# A nanobody against a RelE/ParE family toxin

The nanobody covered a short strand and the adjoining helical face of its target, an actinomycete RelE/ParE family toxin from a type II toxin-antitoxin system. This surface was largely hydrophobic, with acidic residues along one helix. All structures and binding outcomes here were computed, not measured.

Target sequence: MGRGRGRIAQPLSVTRRVIIRPAAEQDITDAVDWYAGRAPEQIGRFLDELAAAVTRSAESPRLFRTVHREVRRAALRVFPYFVWFVLDDDADLVRVIAVTHYRRDPAVVRSRLEG

Starting nanobody: EVQLVESGGGLVQPGGSLRLSCAASGRTSDVFLFAWFRQAPGQEREFVAGIIERNGITLYADSVRGRFTNSRDNSKNTLYLQMNSLRAEDTAVYYCAAGDIQGFINISFFASGGYWGQGTLVTVSS

Backbone model:
């Protein structure tokens, strides 16, 4: 993706619904806060790559193999973050359950599934 | 509920300038991003510029970076888009929008989770 999110790209071909769960929204907010305090110029690019990863997940979810149970993950290209999601075929829906730094213990993601 | 009212659109020559305003009212506590979108005839609505509510950081589409400046006057709860060096391809209806993080990340669903103004027409023509 040659366009950053200071250059937000519009997803044009995706018809599958995406829901970002509240815990994943908090993950994104936490990442934005972290960059705001340390490298605020990176926030636009981070959000662009995040949106692109969500778009890829919604367009072609099965290209991302399941990692644990039904959970799949998509990596951002430059930033060291995963988008963790599940595919709900019955509702033609992708649910983003977590957005985590590569160093974060994946047990956090598993706990969001187990409840 | 958030209400958004845009103003400042008009006819301008290429190379000219306009400043758009968006008066925001209501409850903004759940807003992640205030944004400007635009829609040319026969085209899909596209992101132009945004301000992240919690930290004031501005975002720009590549097509407008360096020419447009997005800002917010918190005392008046008003958003501005200063548009300089206007080009014919900037001709569009410009919309002010407010949305949560889901609407921003997944723009195809933005309308279901966001608030929109009625739009203001900008025409760039010689």
């Amino acid at each position: 993706m040659g366009r950053g999110r200071g250059r937000i790209a519009q997803p044009l071909s995706v018809t599958r619904r995406v829901i970002i769960r509240p815990a994943a929204e908090q993950d994104i907010t936490d990442a934005v806060d972290w960059y705001a305090g340390r490298a605020p110029e990176q926030i636009g690019r981070f959000l662009d790559e995040l949106a692109a990863a969500v778009t890829r997940s919604a367009e072609s979810p099965r290209l991302f193999r399941t990692v644990h149970r039904e959970v799949r993950r998509a990596a951002l290209r430059v930033f060291p973050y995963f988008v963790w999601f599940v595919l709900d075929d019955d509702a033609d829906l992708v649910r983003v359950i977590a957005v985590t730094h590569y160093r974060r213990d994946p047990a956090v993601v598993r706990s969001r599934l187990e409840g | 509920e958030v209400q958004l009212v845009e103003s400042g659109g008009g006819l301008v020559q290429p190379g000219g300038s306009l400043r758009l305003s968006c008066a925001a009212s209501g409850r903004t506590s759940d807003v992640f991003l205030f944004a400007w979108f635009r829609q040319a005839p026969g085209q899909e609505r596209e992101f132009v510029a945004g301000i992240i509510e919690r930290n004031g950081i501005t975002l720009y589409a590549d097509s407008v970076r360096g020419r447009f400046t997005n800002s917010r006057d918190n005392s008046k709860n008003t958003l501005y888009l200063q548009m300089n060096s206007l080009r014919a391809e900037d001709t569009a209806v410009y919309y002010c929008a407010a949305g949560d993080i889901q609407g921003f990340i997944n723009i195809s669903f933005f309308a279901s989770g966001g608030y929109w103004g009625q739009g203001t027409l900008v025409t760039v023509s010689s």

Numbering ran sequentially along each chain, without an antibody scheme. Every substitution was made in the binder, on the incumbent, meaning the best design so far.

## CDR3 at the strand and helices

Ile101Val shortened a CDR3 side chain that lay against the target's Glu25 and Ile28. Computationally, the mutant bound less favorably than the incumbent. Valine kept both neighbors, but the pose shifted and the binder's Asn106 lost its packing and backbone hydrogen bond with target Val18. The shorter side chain may have reseated the loop.

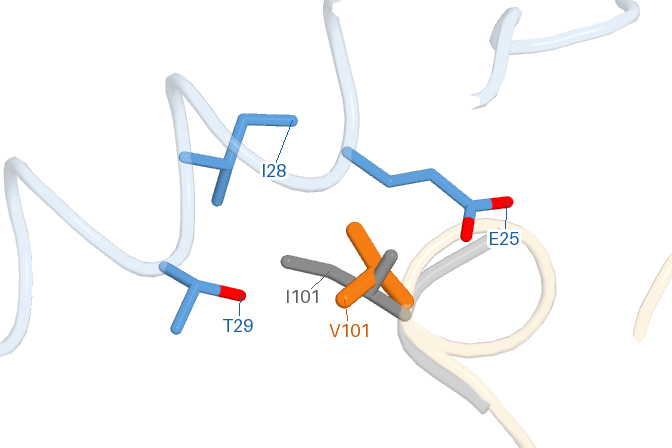
Ile101Val beside target Glu25, Ile28 and Thr29, with the old side chain gray, the new one orange and target residues blue. Here and below, any dashes link polar atoms that lie close in one sampled model; the text goes by what most predictions agree on, which may be fewer bonds.

Gln102Leu/Ile105Leu changed two CDR3 residues. Gln102 had hydrogen-bonded to the backbone of target Val18 and Ile20 and packed against Ile19 and Ile20, while Ile105 had nestled among Ile20, Leu50 and Val54. The predicted consequence for complex formation was a loss. Leu102 retained only Ile20 packing, Leu105 moved to Ala51, and contacts elsewhere dropped away as the pose shifted. Leucine's lack of a polar side chain at 102, or its different branching at 105, could have been responsible.

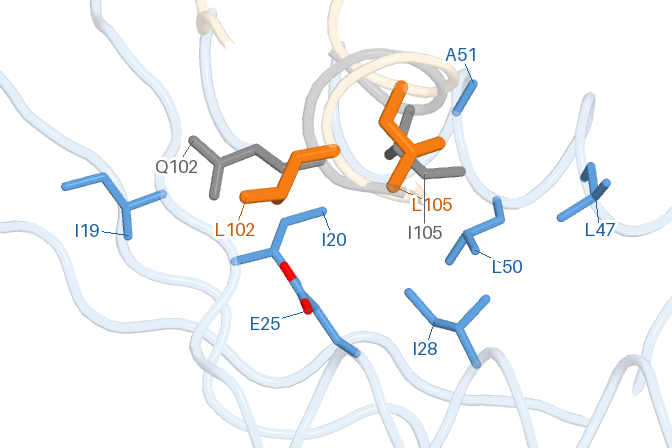
Gln102Leu/Ile105Leu near target Ile19, Ile20, Leu50 and Ala51.

Ile101Leu/Phe109Val altered the residue against target Glu25 and Ile28, along with one that only grazed Arg16. Modelled binding resembled the incumbent's, and the starting design stayed. Leu101 kept the same partners, Val109 made no stable contact, and the binder's Asn106 stopped packing against Val18 in a shifted pose. Leucine seemed tolerable at 101, although opposing effects could have cancelled.

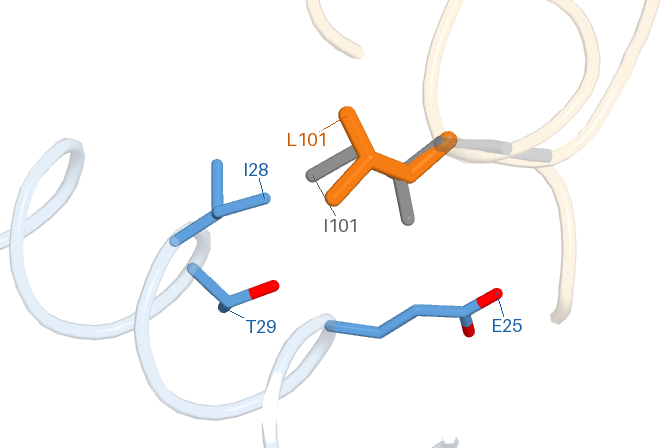
Ile101Leu beside target Glu25, Ile28 and Thr29.

## CDR1, CDR2 and CDR3 across the helical face

Phe32Leu replaced the CDR1 ring resting on target Leu47. The computed outcome was a large loss of binding. No reliable pose emerged, so specific contacts could not be blamed. The broad ring may have filled space or supported neighboring loops in a way leucine could not.

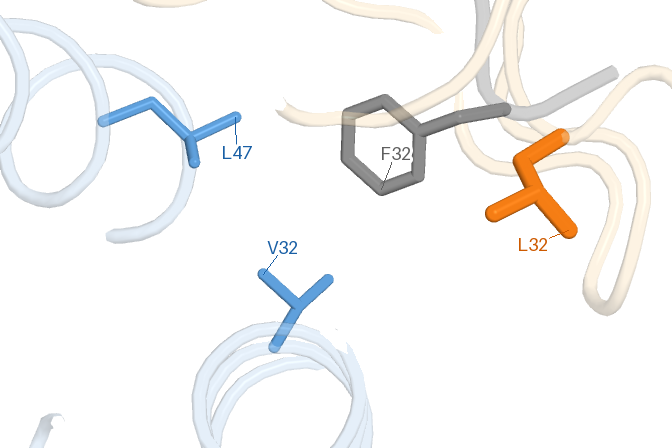
Phe32Leu with target Val32 and Leu47.

Leu59Val/Gln102Asn shortened a CDR2 residue that brushed target Gly44 and Leu47, and the glutamine bonded to the strand. In the calculation, this mutant compared unfavorably with the incumbent. Val59 met Ile43, while Asn102 held Ile20 but lost Val18 and Ile19. The shifted binder gained polar contacts with target Asp33 and Arg45, yet lost its Phe32–Leu47 and Ile57–Ile43 packing and Asn106's bond to Val18. Asparagine probably lacked glutamine's reach, though its effect was not isolated.

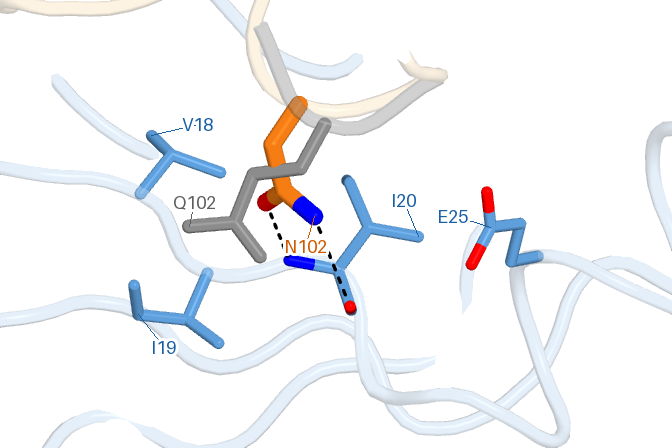
Gln102Asn beside target Val18, Ile19, Ile20 and Glu25.

Arg54Phe/Ile101Phe put rings at two positions. Arg54, in CDR2, had lain against target Thr29 and Asp33 and formed a salt bridge with the latter, while Ile101 had contacted Glu25 and Ile28. Complex formation was predicted to suffer greatly, and no pose was dependable. Loss of the charge pair or crowding at 101 were both plausible causes.

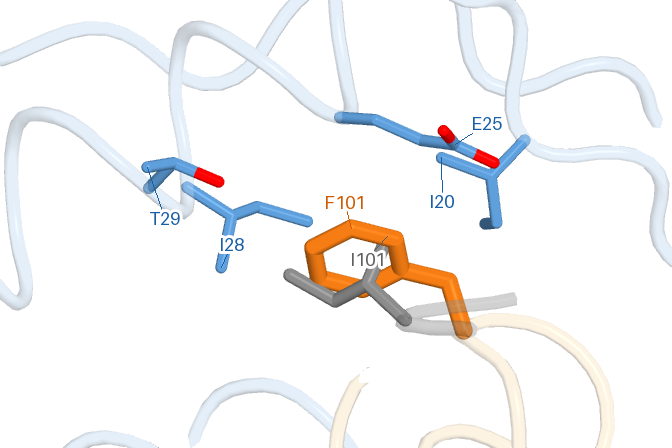
Ile101Phe with target Ile20, Glu25, Ile28 and Thr29.

Leu33Ile/Ile101Leu combined a change at a CDR1 residue lacking stable target contact with another at the residue against Glu25 and Ile28. Predicted binding surpassed the incumbent's, and this mutant took its place. The pose shifted, but Ile33 stayed off the target and Leu101 kept the same partners, so these contacts did not explain the gain. Since leucine at 101 had also appeared in a neutral mutant, Ile33 may have helped indirectly, but neither was tested alone.

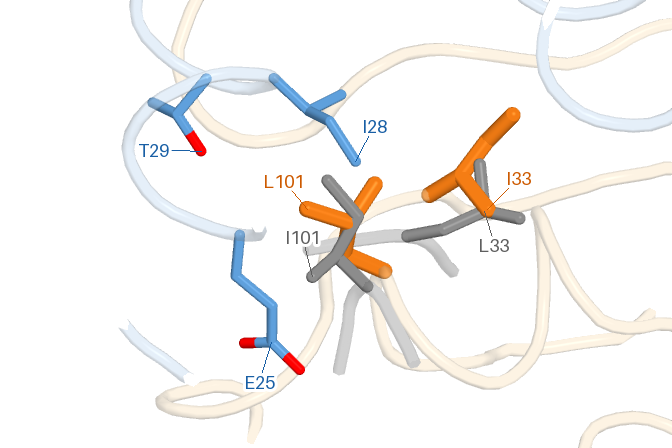
Leu33Ile/Ile101Leu, with target Glu25, Ile28 and Thr29.

## The edge of the strand

Ile57Arg/Gln102Leu replaced a CDR2 residue against target Ala36 and Ile43, and the glutamine that now packed against Ile19 and Ile20 and hydrogen-bonded to Glu25 and the Ile20 backbone. The modelled outcome was a large loss of binding. In a different pose, Arg57 left Ile43 and formed a salt bridge with Asp33, while Leu102 touched Val18 and Ile20 without hydrogen bonds. The new charge pair apparently could not make up for the lost interactions.

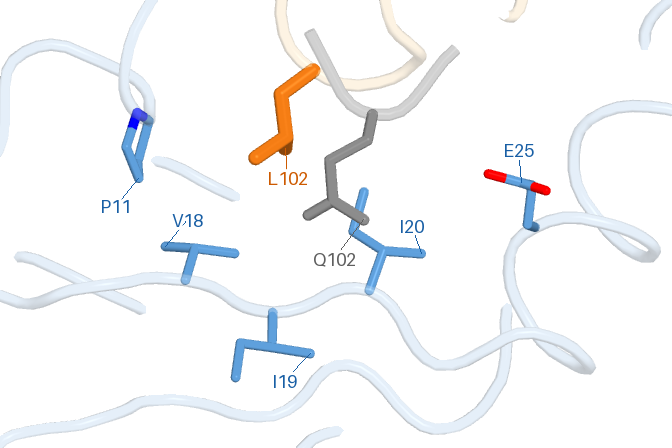
Gln102Leu near target Val18, Ile19, Ile20 and Glu25.

Gln102Tyr changed that strand-binding glutamine alone. Computationally, the mutant bound far less favorably than the incumbent, and no trustworthy pose was found. Together with the leucine and asparagine mutants, this suggested that the site needed a slender amide of the right length to meet the target's backbone.

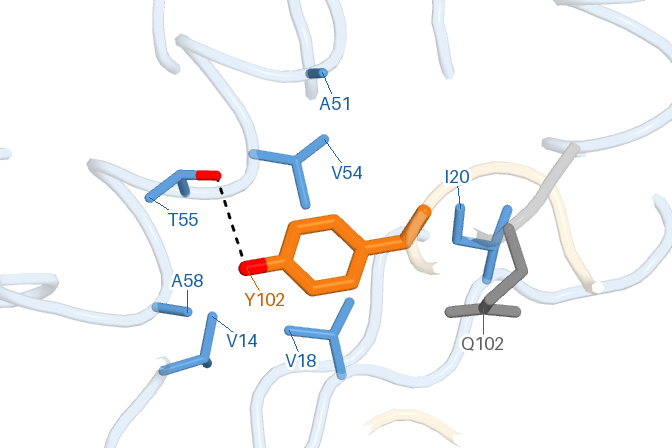
Gln102Tyr with target Val18, Ile20, Ala51 and Val54.

Asn106Thr altered the CDR3 residue hydrogen-bonded to the backbone of target Val18. The predicted effect on complex formation was a gain, making this the incumbent. Thr106 gave up that bond and packed against Val18 and Ile20. As the pose shifted, the binder's Gln102 traded its bond to Glu25 for one to the Val18 backbone. Threonine's compact, branched side chain probably suited the hydrophobic strand while letting glutamine satisfy its edge.

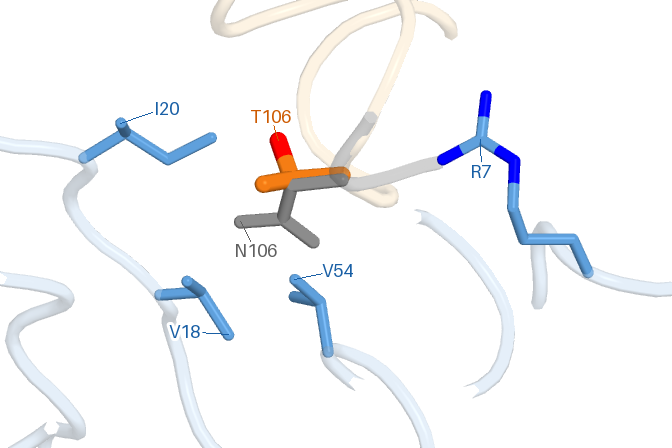
Asn106Thr beside target Val18, Ile20 and Val54.

Ile57Val/Thr106His changed the residue now resting on target Ile43 and the threonine against Val18 and Ile20. Computed binding trailed the incumbent's by a wide margin. Val57 still reached Ile43, but His106 lost Ile20, the pose shifted, and the binder's Gln102 lost its bond to Val18. The bulkier histidine was the likelier culprit, although valine could have contributed.

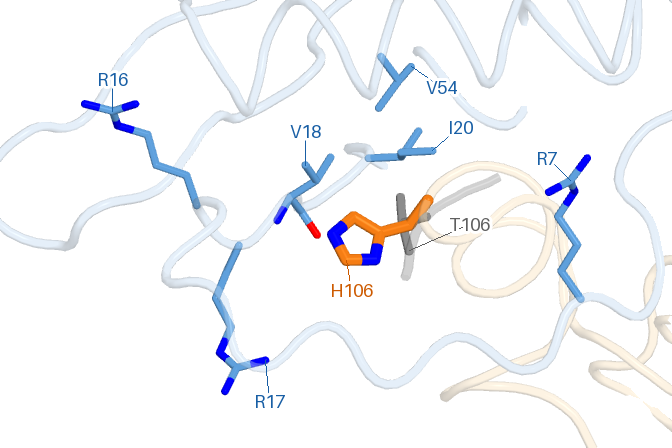
Thr106His near target Arg16, Arg17, Val18 and Ile20.

## CDR2 on the helices and CDR3 by the N-terminal loop

Arg54Tyr/Ile57Trp replaced the arginine that touched target Thr29 and paired with Asp33, and the isoleucine on Ile43. The predicted result was a large loss of binding. In a shifted pose, Tyr54 packed against and hydrogen-bonded to both Asp33 and Thr29, the latter through its backbone, while Trp57 covered Pro40 and Ile43. Neutral hydrogen bonds may have been a poor exchange for the salt bridge, or the rings too bulky.

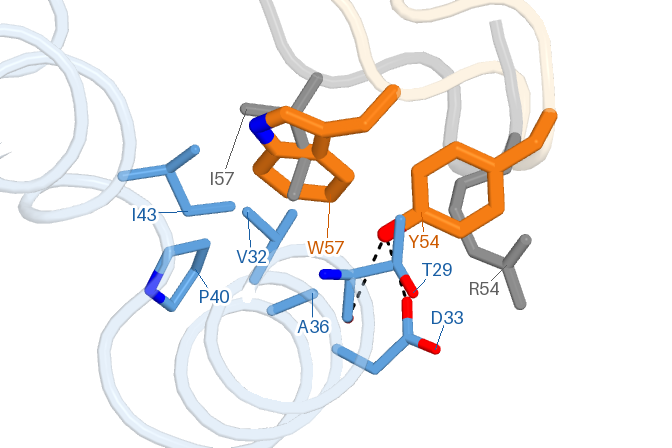
Arg54Tyr/Ile57Trp with target Thr29, Asp33, Pro40 and Ile43.

Ile52Val/Ile107Val trimmed a CDR2 residue that lightly touched target Val32, Ile43 and Leu47, and a CDR3 residue against Ile8 in the N-terminal loop. In the model, the mutant bound much less favorably than the incumbent. Val52 had no lasting contact, and Val107 only skimmed Met1 and Gln10. The binder's Arg54 gained packing with Asp33, but Gln102 lost its packing with Ile19 and Ile20. Ile52 may have mattered more than its light contacts implied, though the substitutions were not separated.

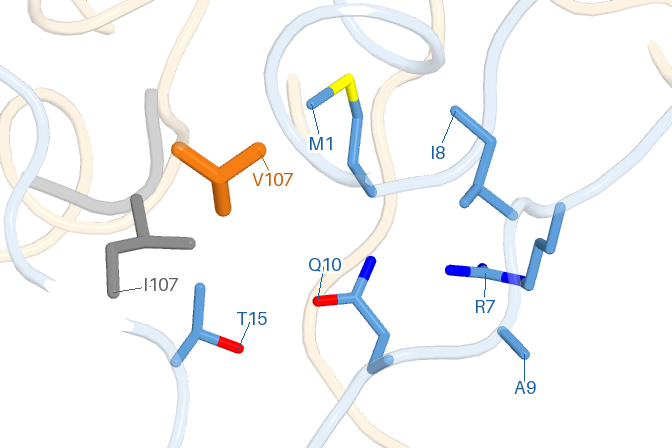
Ile107Val near target Met1, Ile8, Ala9 and Gln10.

Arg54Ser alone removed the side chain contacting target Thr29 and Asp33. The computed consequence was a large drop in binding. The binder adopted another pose, with Ser54 hydrogen-bonded to Glu25. As in the aromatic mutants, the positive charge was gone, suggesting that the salt bridge helped orient the nanobody.

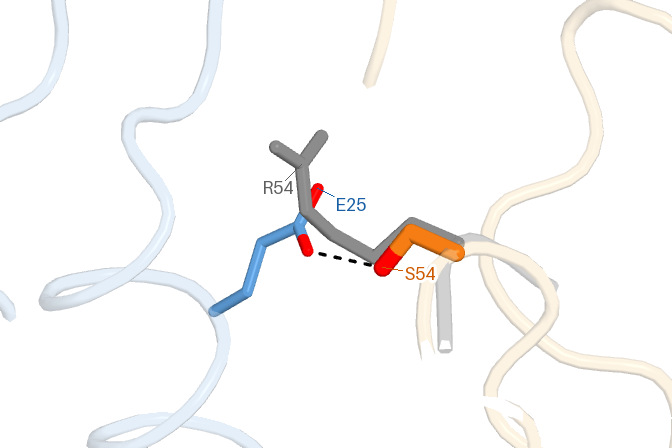
Arg54Ser with target Glu25, the old binder laid onto the new pose.

Phe104Trp/Ile107Gly enlarged a CDR3 ring that by now only grazed target Leu47 and removed the side chain against Ile8. Predicted binding exceeded the incumbent's, and both substitutions were kept. Trp104 made no consistent target contact and Gly107 merely brushed Ala9, so direct contacts did not explain the gain. Either might have helped shape the loop. A large side chain at 107 was evidently dispensable here, which pointed tentatively to position 52 in the double-valine mutant.

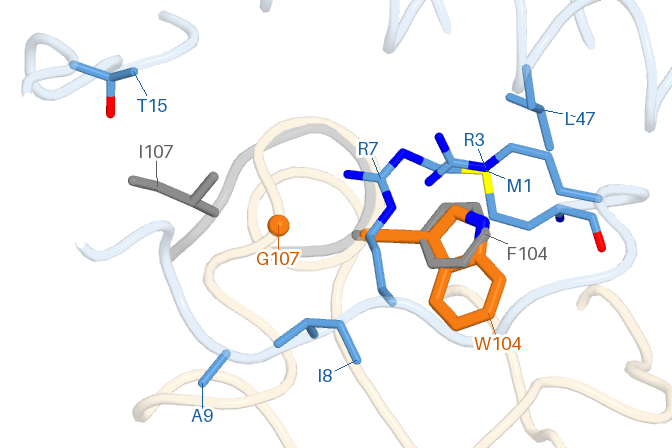
Phe104Trp/Ile107Gly with target Ile8, Ala9 and Leu47.

## The complete interface

The best design carried Leu33Ile/Ile101Leu/Phe104Trp/Asn106Thr/Ile107Gly. It was predicted to bind far better than the starting nanobody, with a confidently modelled interface.

Final nanobody: EVQLVESGGGLVQPGGSLRLSCAASGRTSDVFIFAWFRQAPGQEREFVAGIIERNGITLYADSVRGRFTNSRDNSKNTLYLQMNSLRAEDTAVYYCAAGDLQGWITGSFFASGGYWGQGTLVTVSS

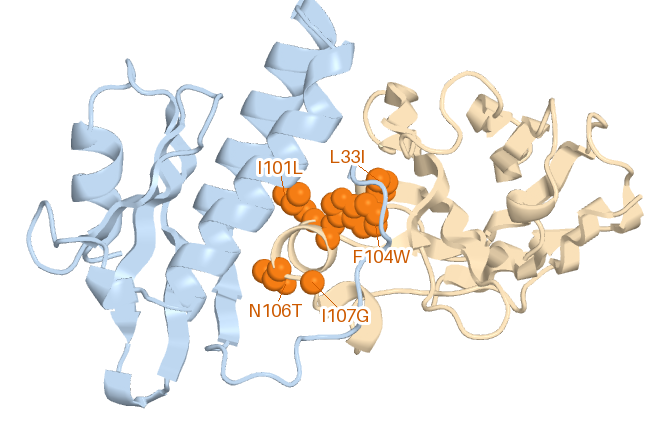
The final complex, with the target pale blue, the binder pale orange and side chains differing from the start as orange spheres.

At the target's strand, the predictions favored glutamine at binder position 102, hydrogen-bonded to the Val18 and Ile20 backbone, and compact Thr106 against those residues' side chains. Hydrophobic binder residues covered the surroundings: Ile105 on Ile20, Leu50 and Val54; Leu101 on Glu25 and Ile28; Phe32 on Leu47; Ile57 on Ala36, Pro40 and Ile43; and Phe110 on Ile8. At target Asp33, they favored the long, positive side chain of binder Arg54.

The predictions argued against replacing binder Gln102 or Arg54 and against shrinking Phe32 or residue 101. Less certainly, because the changes came in pairs, they disfavored trimming Ile52 or adding bulk at 57, 101 or 106. New contacts were generally not favored when they cost the hold on the strand or Arg54's salt bridge with Asp33.